The target is a DUF6894 domain-containing protein from Methylobacterium.

Target sequence: MPRYFIDLHDGSQPIHDEVGFDLPDLPAARAKVTRIMSAIARDMLPDVERQDYVACVRDGVGKVVYRARLSLAAEMVE

Starting binder sequence: MIKVRLSVYIEDENGEEIPLGEIEVEEKSSKLAKLLNEIVAVILEKDSEEELKKDFEIFKEFLSSKPLTEESFKEFKEYLKKQ

Modelled complex:
């Protein structure tokens, strides 16, 4: 089973995945990314003005094969 | 009241960002904003990009055509979970 590595960037120092996930194919790795982003979206605070998260999937040879971005912009108004 | 814009993009094989979904809504309270985040989280839990795109479009239509209340958001969230 192929191994994929999912790095997460939030504008600060990235979280580098050194463990990886054994996933059957790239579509499974993409689904893993969207599940990670689901957890992030669920925990986003409504009063934070801007939040950007980028997930990068690397394959077993280190090549980036998928990238996704979740962006939230929120503003308190009267 | 909170004005919220939430966007999800993917990168195609040419390195260009393609939107999976974009929503913008003005909320009356932080509770509605939290429910909005929970609905997006449910959409992001779908099995495929095709399902994600479909559900984002349905959510956009919901936001434009329904009363934006805690009850309607909770009902829509449960509807999505059962699809």
């Amino acid at each position: 089973m192929p191994r994929y590595f999912i790095d997460l960037h939030d504008g600060s120092q990235p979280i580098h995945d050194e463990v990886g996930f054994d996933l059957p194919d790239l579509p499974a790795a993409r689904a893993k990314v969207t599940r990670i982003m689901s957890a992030i979206a669920r925990d986003m605070l409504p009063d934070v003005e801007r939040q950007d998260y980028v997930a990068c999937v690397r394959d077993g040879v280190g090549k980036v094969v998928y990238r996704a971005r979740l962006s939230l912009a929120a503003e308190m108004v009267e | 009241m909170i004005k919220v814009r939430l966007s999800v993009y993917i990168e195609d094989e040419n390195g260009e960002e393609i939107p999976l979904g974009e929503i913008e809504v003005e909320e009356k309270s932080s509770k509605l904003a939290k429910l909005l985040n929970e609905i997006v989280a449910v959409i992001l839990e779908k099995d495929s990009e095709e399902e994600l795109k479909k559900d984002f479009e349905i959510f956009k239509e919901f936001l434009s055509s329904k009363p934006l209340t805690e009850e309607s958001f909770k009902e829509f969230k449960e509807y999505l979970k059962k699809q």

All structures and binding effects are computational predictions rather than experimental measurements.

## Design 1

The p.Leu44Ala variant, modelled with the target, is seemingly a much weaker binder than the reference (the best design so far, here the starting binder). Leu44, in the binder's first helix, rests against target Met37 and Ser38 and makes a backbone hydrogen bond to target Thr34. With alanine, the binder cannot be placed reliably, suggesting that a methyl group leaves this site underfilled.

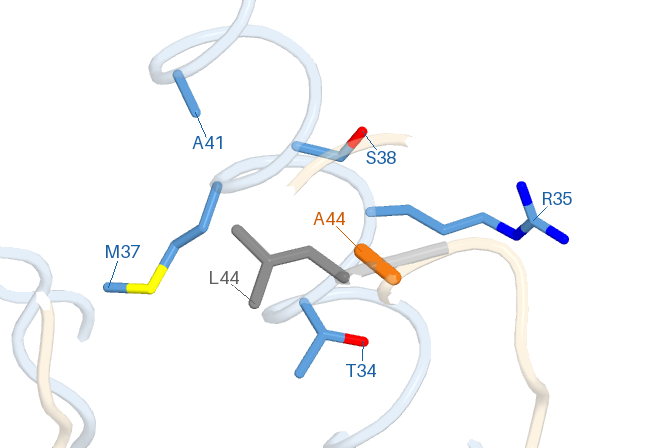
The p.Leu44Ala substitution, superimposed on the reference pose near target Thr34, Met37 and Ser38, with the old side chain gray, the new one orange and target residues blue. Dashes in these pictures mark polar contacts in a single prediction; only those that persist from model to model count as bonds in the text.

## Design 2

The p.Ser7Asn/p.Tyr9Phe/p.Glu17Gln/p.Glu45Ile variant looks, in prediction, like a far worse binder than the reference. Ser7 and Tyr9, in the binder's first strand, pair through the backbone with target Ser71 and Arg69. Binder Glu17 and Glu45 form salt bridges with target Arg69 and Arg42, respectively. The variant has no dependable binding pose. Removing these acids may contribute, but no substitution is isolated.

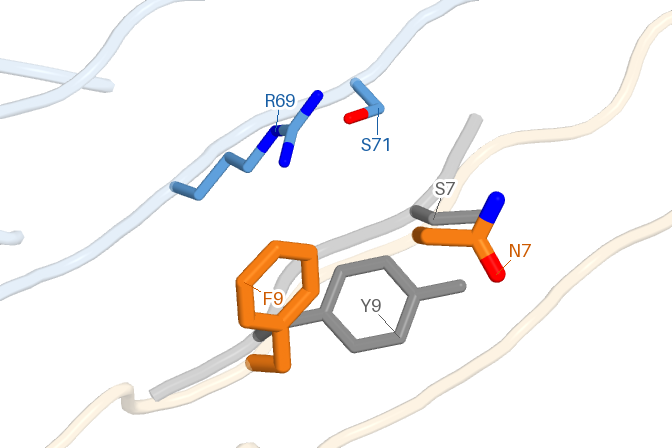
The p.Ser7Asn/p.Tyr9Phe substitutions beside target Ser71 and Arg69.

## Design 3

For p.Ile2Val/p.Asp47Leu, the predicted call is greatly reduced binding. Binder Ile2, in the first strand, grazes target Pro46 and Ala74 to Met76, while the binder's loop residue Asp47 brushes target Ala31 and Arg35. The variant's placement is uncertain, which such marginal contacts do not explain.

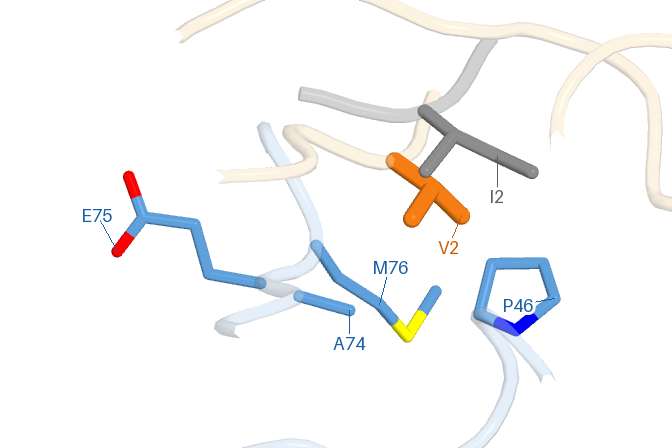
The p.Ile2Val substitution with target Pro46, Ala74, Glu75 and Met76.

## Design 4

Modelled in complex, the p.Ala33Val variant is seemingly no different as a binder. In the first helix, alanine scarcely reaches target Pro46, whereas the larger valine sits against it. Elsewhere, binder Tyr9 loses its packing with target Arg69, and binder Glu45 its backbone hydrogen bond to target Arg35, possibly offsetting the gain. The substitution is not retained.

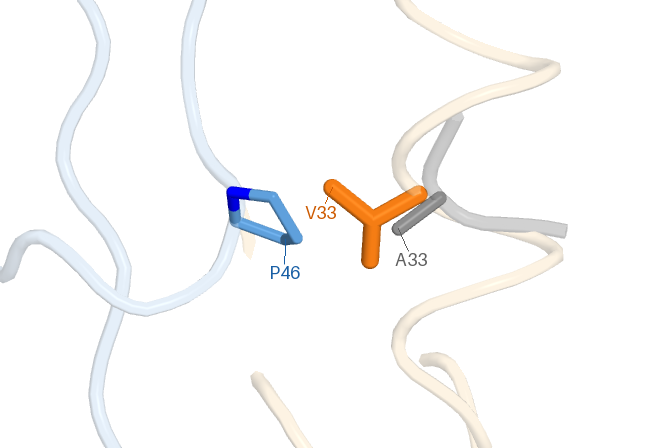
The p.Ala33Val substitution beside target Pro46.

## Design 5

The p.Glu49Lys variant is predicted to be a far worse binder than the reference. Glu49, in the binder's second helix, hydrogen-bonds to target Tyr66; with lysine, no reliable complex emerges. Lysine cannot accept that bond, and its positive charge probably suits the neighbourhood of target Arg30 poorly.

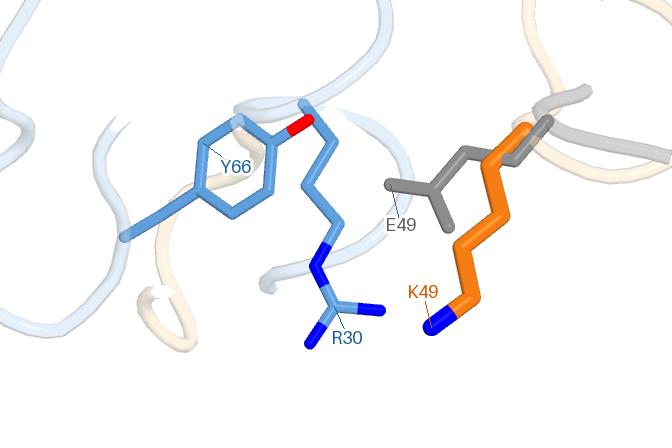
The p.Glu49Lys substitution, superimposed on the reference pose near target Arg30 and Tyr66.

## Design 6

For p.Ala33Val/p.Asn37Leu, the prediction is greatly enhanced binding. Val33 again meets target Pro46. One helical turn along, Leu37 trades asparagine's hydrogen bond to the backbone of target Met44 for hydrophobic contact with target Met44 and Leu72. Binder Lys34 now bonds to that backbone, and binder Ile2 settles against target Ala74, although binder Met1 and Tyr9 lose packing.

Since p.Ala33Val alone was neutral, the gain probably comes from leucine covering this nonpolar patch, perhaps with help from valine. This design becomes the reference.

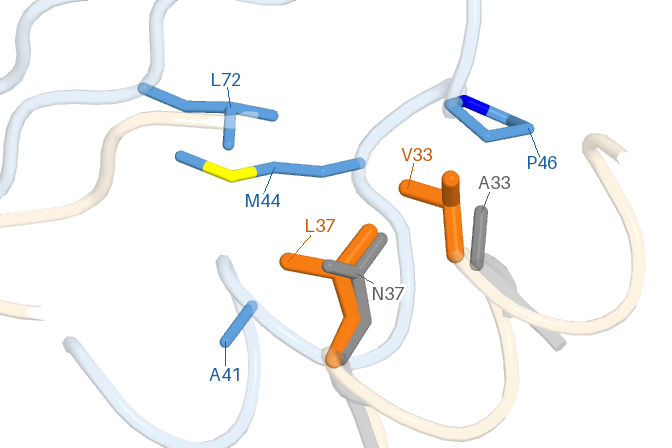
The p.Ala33Val/p.Asn37Leu substitutions with target Ala41, Met44, Pro46 and Leu72.

## Design 7

The modelled p.Leu44Glu variant is seemingly a much weaker binder. Leucine's fit against target Met37 and Ser38 gives way to an unresolved binding mode. Glutamate has comparable size, but burying its charge beside methionine is probably costly.

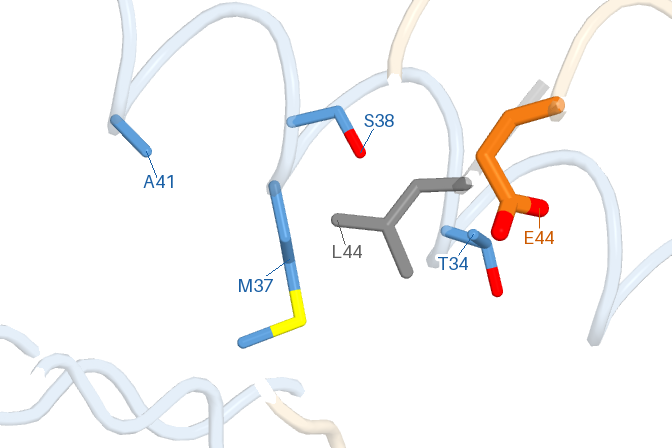
The p.Leu44Glu substitution with target Thr34, Met37, Ser38 and Ala41.

## Design 8

The p.Ile10Asn/p.Ala41Val variant looks, by computation, like a far worse binder than the reference. In the first strand, Ile10 lies against target Tyr66 and Ala68, whereas polar asparagine makes only glancing contacts. The binder's helical Ala41 fits against target Ser38 and Arg42; valine instead meets target Thr34 and Arg35 as the pose shifts, and binder Leu37 leaves target Leu72. Lost hydrophobic contact, crowding by valine or both may be responsible.

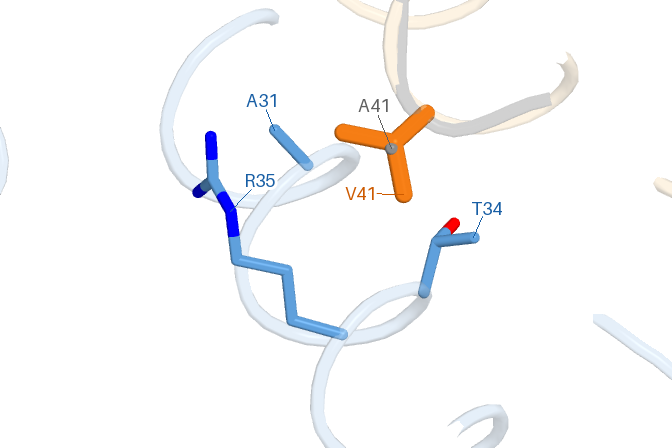
The p.Ala41Val substitution near target Ala31, Thr34 and Arg35, with the reference binder superimposed on the new pose.

## Design 9

For p.Leu44Ile, the predicted call is sharply reduced binding. Isoleucine still contacts target Thr34, Met37 and Ser38, but the backbone hydrogen bond to Thr34 disappears. Binder Leu6, Asp47 and Leu52 also lose their interactions with target Leu70, Arg35 and Thr34, respectively, although binder Met1 and Tyr9 regain packing. Given the alanine and glutamate results, the site appears to need leucine's shape as well as its hydrophobic bulk.

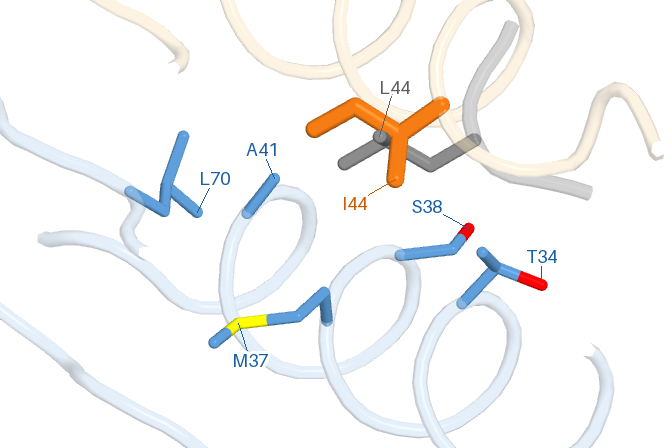
The p.Leu44Ile substitution with target Thr34, Met37, Ser38 and Leu70.

## Design 10

The p.Met1Ile/p.Arg5Val/p.Glu45Gln/p.Leu52Asn variant, modelled with the target, is seemingly a much weaker binder. Binder positions 1 and 5 keep their backbone bonds to target Val77 and Ala73. Gln45 loses glutamate's hydrogen bond to target Ser38, and Asn52, in the second helix, only skims target Thr34, which leucine rested against. These helical changes are plausible causes, though binder Ile2 also loses its packing with target Ala74.

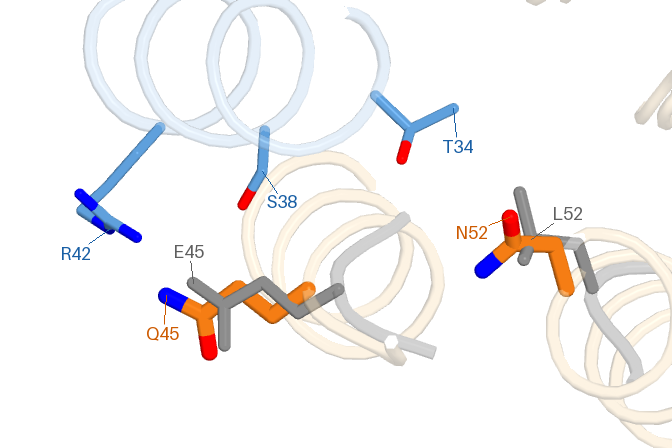
The p.Glu45Gln/p.Leu52Asn substitutions with target Thr34, Ser38 and Arg42.

## Design 11

The p.Ala41Gly/p.Leu44Ser variant is expected to be a far worse binder than the reference. Both original residues press against the target helix around Ser38, and without them the pose is undetermined. Serine probably underfills the leucine site, and glycine may loosen the binder's helix, but their effects are not separated.

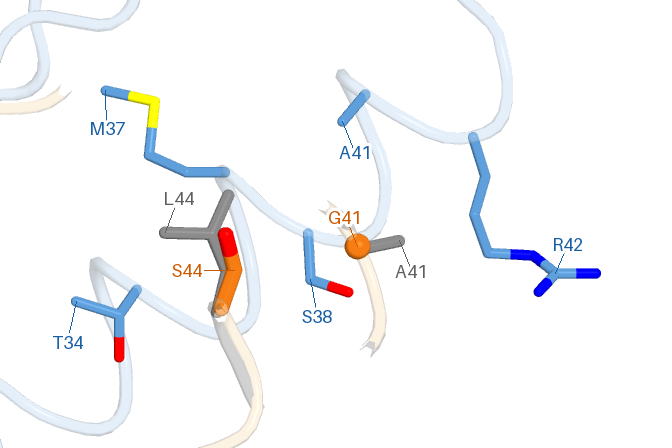
The p.Ala41Gly/p.Leu44Ser substitutions, superimposed on the reference pose near target Met37, Ser38 and Arg42.

## Design 12

For p.Glu11Gln/p.Asp47Pro, the prediction is essentially unchanged binding. In the first strand, Gln11 keeps the backbone pairing with target Arg67 and replaces the salt bridge with a hydrogen bond. Pro47 gives up aspartate's salt bridge to target Arg35 and makes no lasting contact. Both ion pairs seem dispensable here, perhaps because water competes for them. The reference stands.

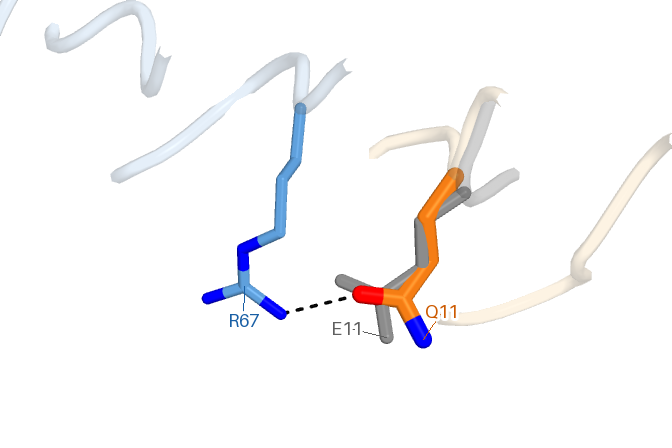
The p.Glu11Gln substitution beside target Arg67.

## Design 13

Modelled in complex, the p.Ile10Val variant is seemingly a stronger binder. Valine contacts target Tyr66 and Ala68, just as isoleucine does, so the contacts do not explain the gain. A shorter side chain that is still nonpolar and suited to a strand may fit more comfortably. This design becomes the reference.

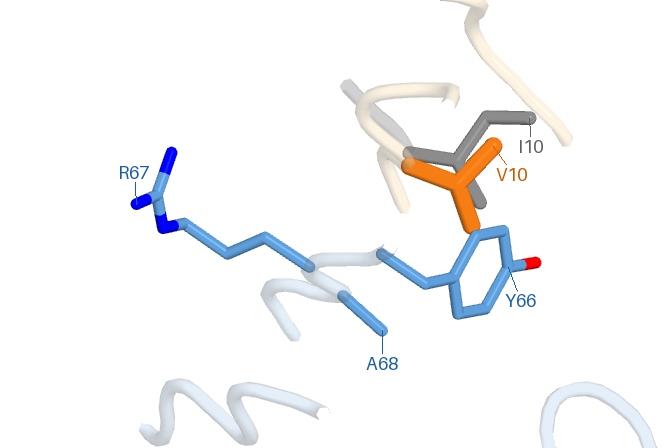
The p.Ile10Val substitution with target Tyr66, Arg67 and Ala68.

## Design 14

The p.Val10Ile/p.Leu52Phe variant looks, in prediction, like a far worse binder than the reference. Ile10 retains contact with target Tyr66 but not Ala68, and Phe52 meets target Thr34 as leucine did. Binder Glu49 loses its hydrogen bond to target Tyr66. Undoing the previous gain probably explains part of the decline, and the bulky ring may add crowding.

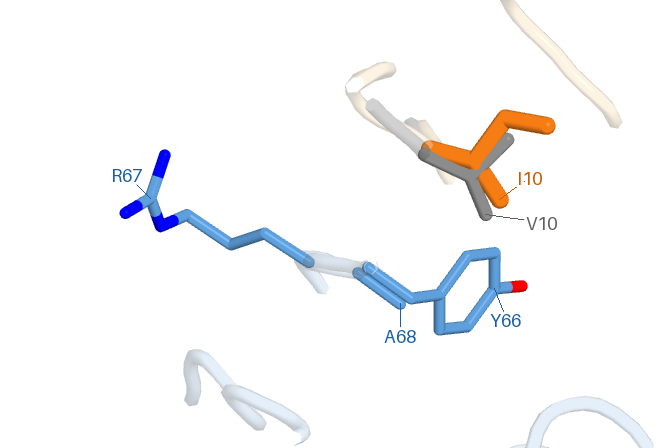
The p.Val10Ile substitution with target Tyr66, Arg67 and Ala68.

## Design 15

For p.Met1Gln, the predicted call is little or no effect on binding. The binder's first residue keeps its backbone hydrogen bond with target Val77, an interaction that needs no particular side chain. The substitution is not retained.

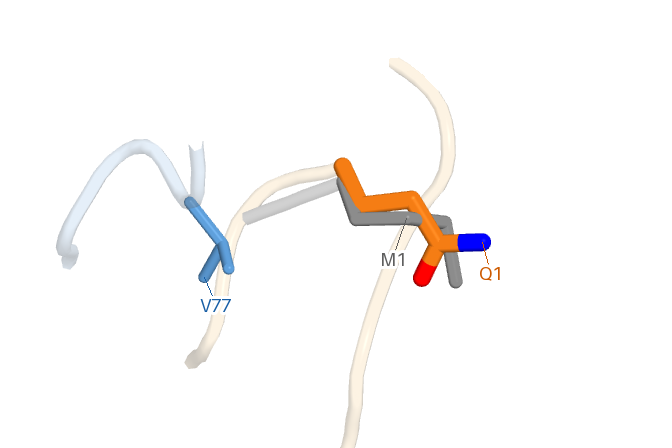
The p.Met1Gln substitution beside target Val77.

## Design 16

The modelled p.Ile2Val/p.Tyr9Ile/p.Asp12Pro/p.Glu45Gln variant is seemingly a much weaker binder. Val2 keeps contact with target Ala74 but loses Met76. Ile9 preserves backbone pairing with target Arg69, and Pro12, like aspartate, only brushes target Val65 and Tyr66. Gln45 hydrogen-bonds to target Ser38 and Arg35 but lacks the salt bridge to Arg42. Reduced packing, lost charge or proline's constraint on the strand could each contribute.

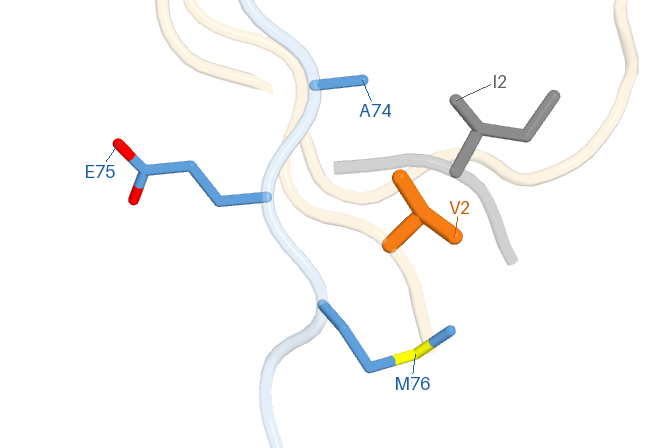
The p.Ile2Val substitution with target Ala74, Glu75 and Met76.

## Design 17

The p.Ser7Tyr/p.Glu49Leu variant is predicted to be a worse binder than the reference. Tyr7 maintains backbone pairing with target Ser71. Leu49 loses glutamate's hydrogen bond and close contact with target Tyr66. Together with the lysine result, this suggests that position 49 prefers an acidic hydrogen-bond acceptor, though an effect of Tyr7 is not excluded.

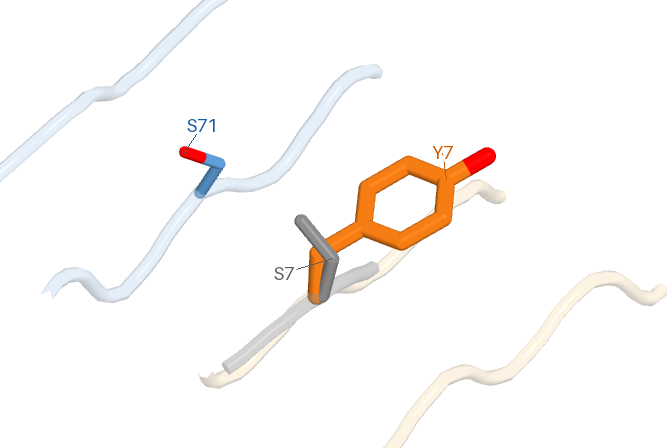
The p.Ser7Tyr substitution beside target Ser71.

## Design 18

For p.Arg5His/p.Tyr9Glu/p.Leu52Ile/p.Lys53Ile, the prediction is enhanced binding. His5 and Glu9 preserve backbone pairing with target Ala73 and Arg69. In the second helix, Ile52 keeps the contact with target Thr34, and position 53 makes no sustained target contact before or after. The contacts leave the gain unexplained, although a more negative binder may better complement this arginine-rich surface. All four substitutions enter the reference.

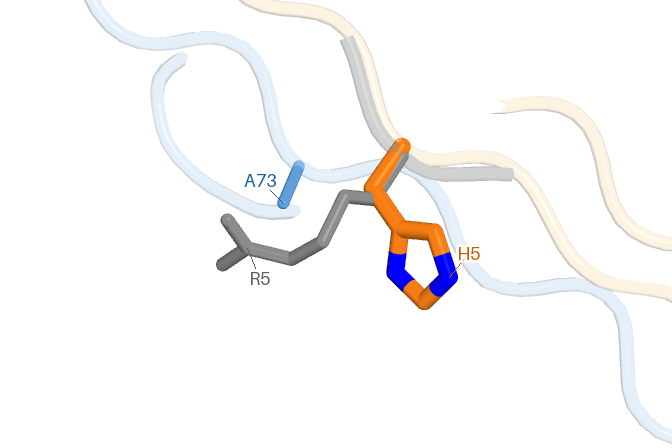
The p.Arg5His substitution beside target Ala73.

## Design 19

The p.Val25Ser/p.Phe59Leu variant, modelled with the target, is seemingly no different as a binder. These positions, in the binder's second strand and second helix, have no persistent target contact with either set of side chains, which probably explains the tolerance. The reference stands.

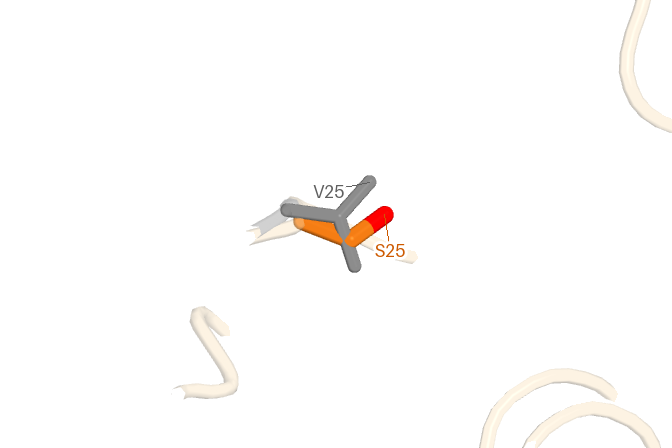
The p.Val25Ser substitution, with no target residue close enough to be drawn.

## Final design and interface preferences

The best design is design 18, carrying p.Arg5His/p.Tyr9Glu/p.Ile10Val/p.Ala33Val/p.Asn37Leu/p.Leu52Ile/p.Lys53Ile relative to the start. It has a confidently modelled interface and is predicted to bind far better than the starting binder.

Final binder sequence: MIKVHLSVEVEDENGEEIPLGEIEVEEKSSKLVKLLLEIVAVILEKDSEEEIIKDFEIFKEFLSSKPLTEESFKEFKEYLKKQ

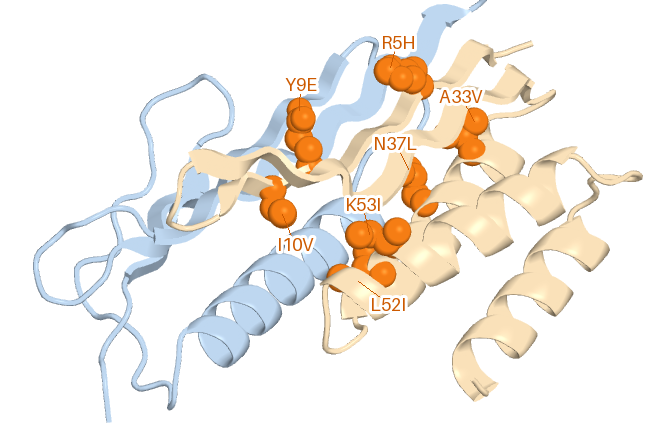
The final complex, with the target in pale blue, the binder in pale orange and side chains that differ from the start as orange spheres.

The predictions favor a binder whose first strand pairs with the target from Val65 to Val77. Because this pairing uses the backbone, binder positions 1, 5, 9 and 11 accept some side-chain changes. The strand's packing positions are nonpolar: Ile2 against target Ala74 and Met76, Leu6 against target Leu70 and Leu72, and Val10, preferred over isoleucine, against target Tyr66 and Ala68.

In the binder's first helix, the predictions favor Leu37, accompanied by Val33, over the target's Met44, Pro46 and Leu72 patch. Binder Leu44, against target Met37 and Ser38, tolerates none of the smaller, charged or differently branched replacements tested. The second helix suits an aliphatic residue at position 52, beside target Thr34, and Glu49 bonded to target Tyr66, where lysine is strongly disfavored.

Binder Ala41 and Glu45, facing target Ser38 and Arg42, are best kept small and acidic, respectively. The evidence here is less direct: every design altering them has weaker predicted binding, but each also carries other substitutions. Above all, the predictions favor nonpolar side chains of matching shape, and disfavor designs that disturb the fit around binder Leu44 or remove the acids at binder positions 45 and 49.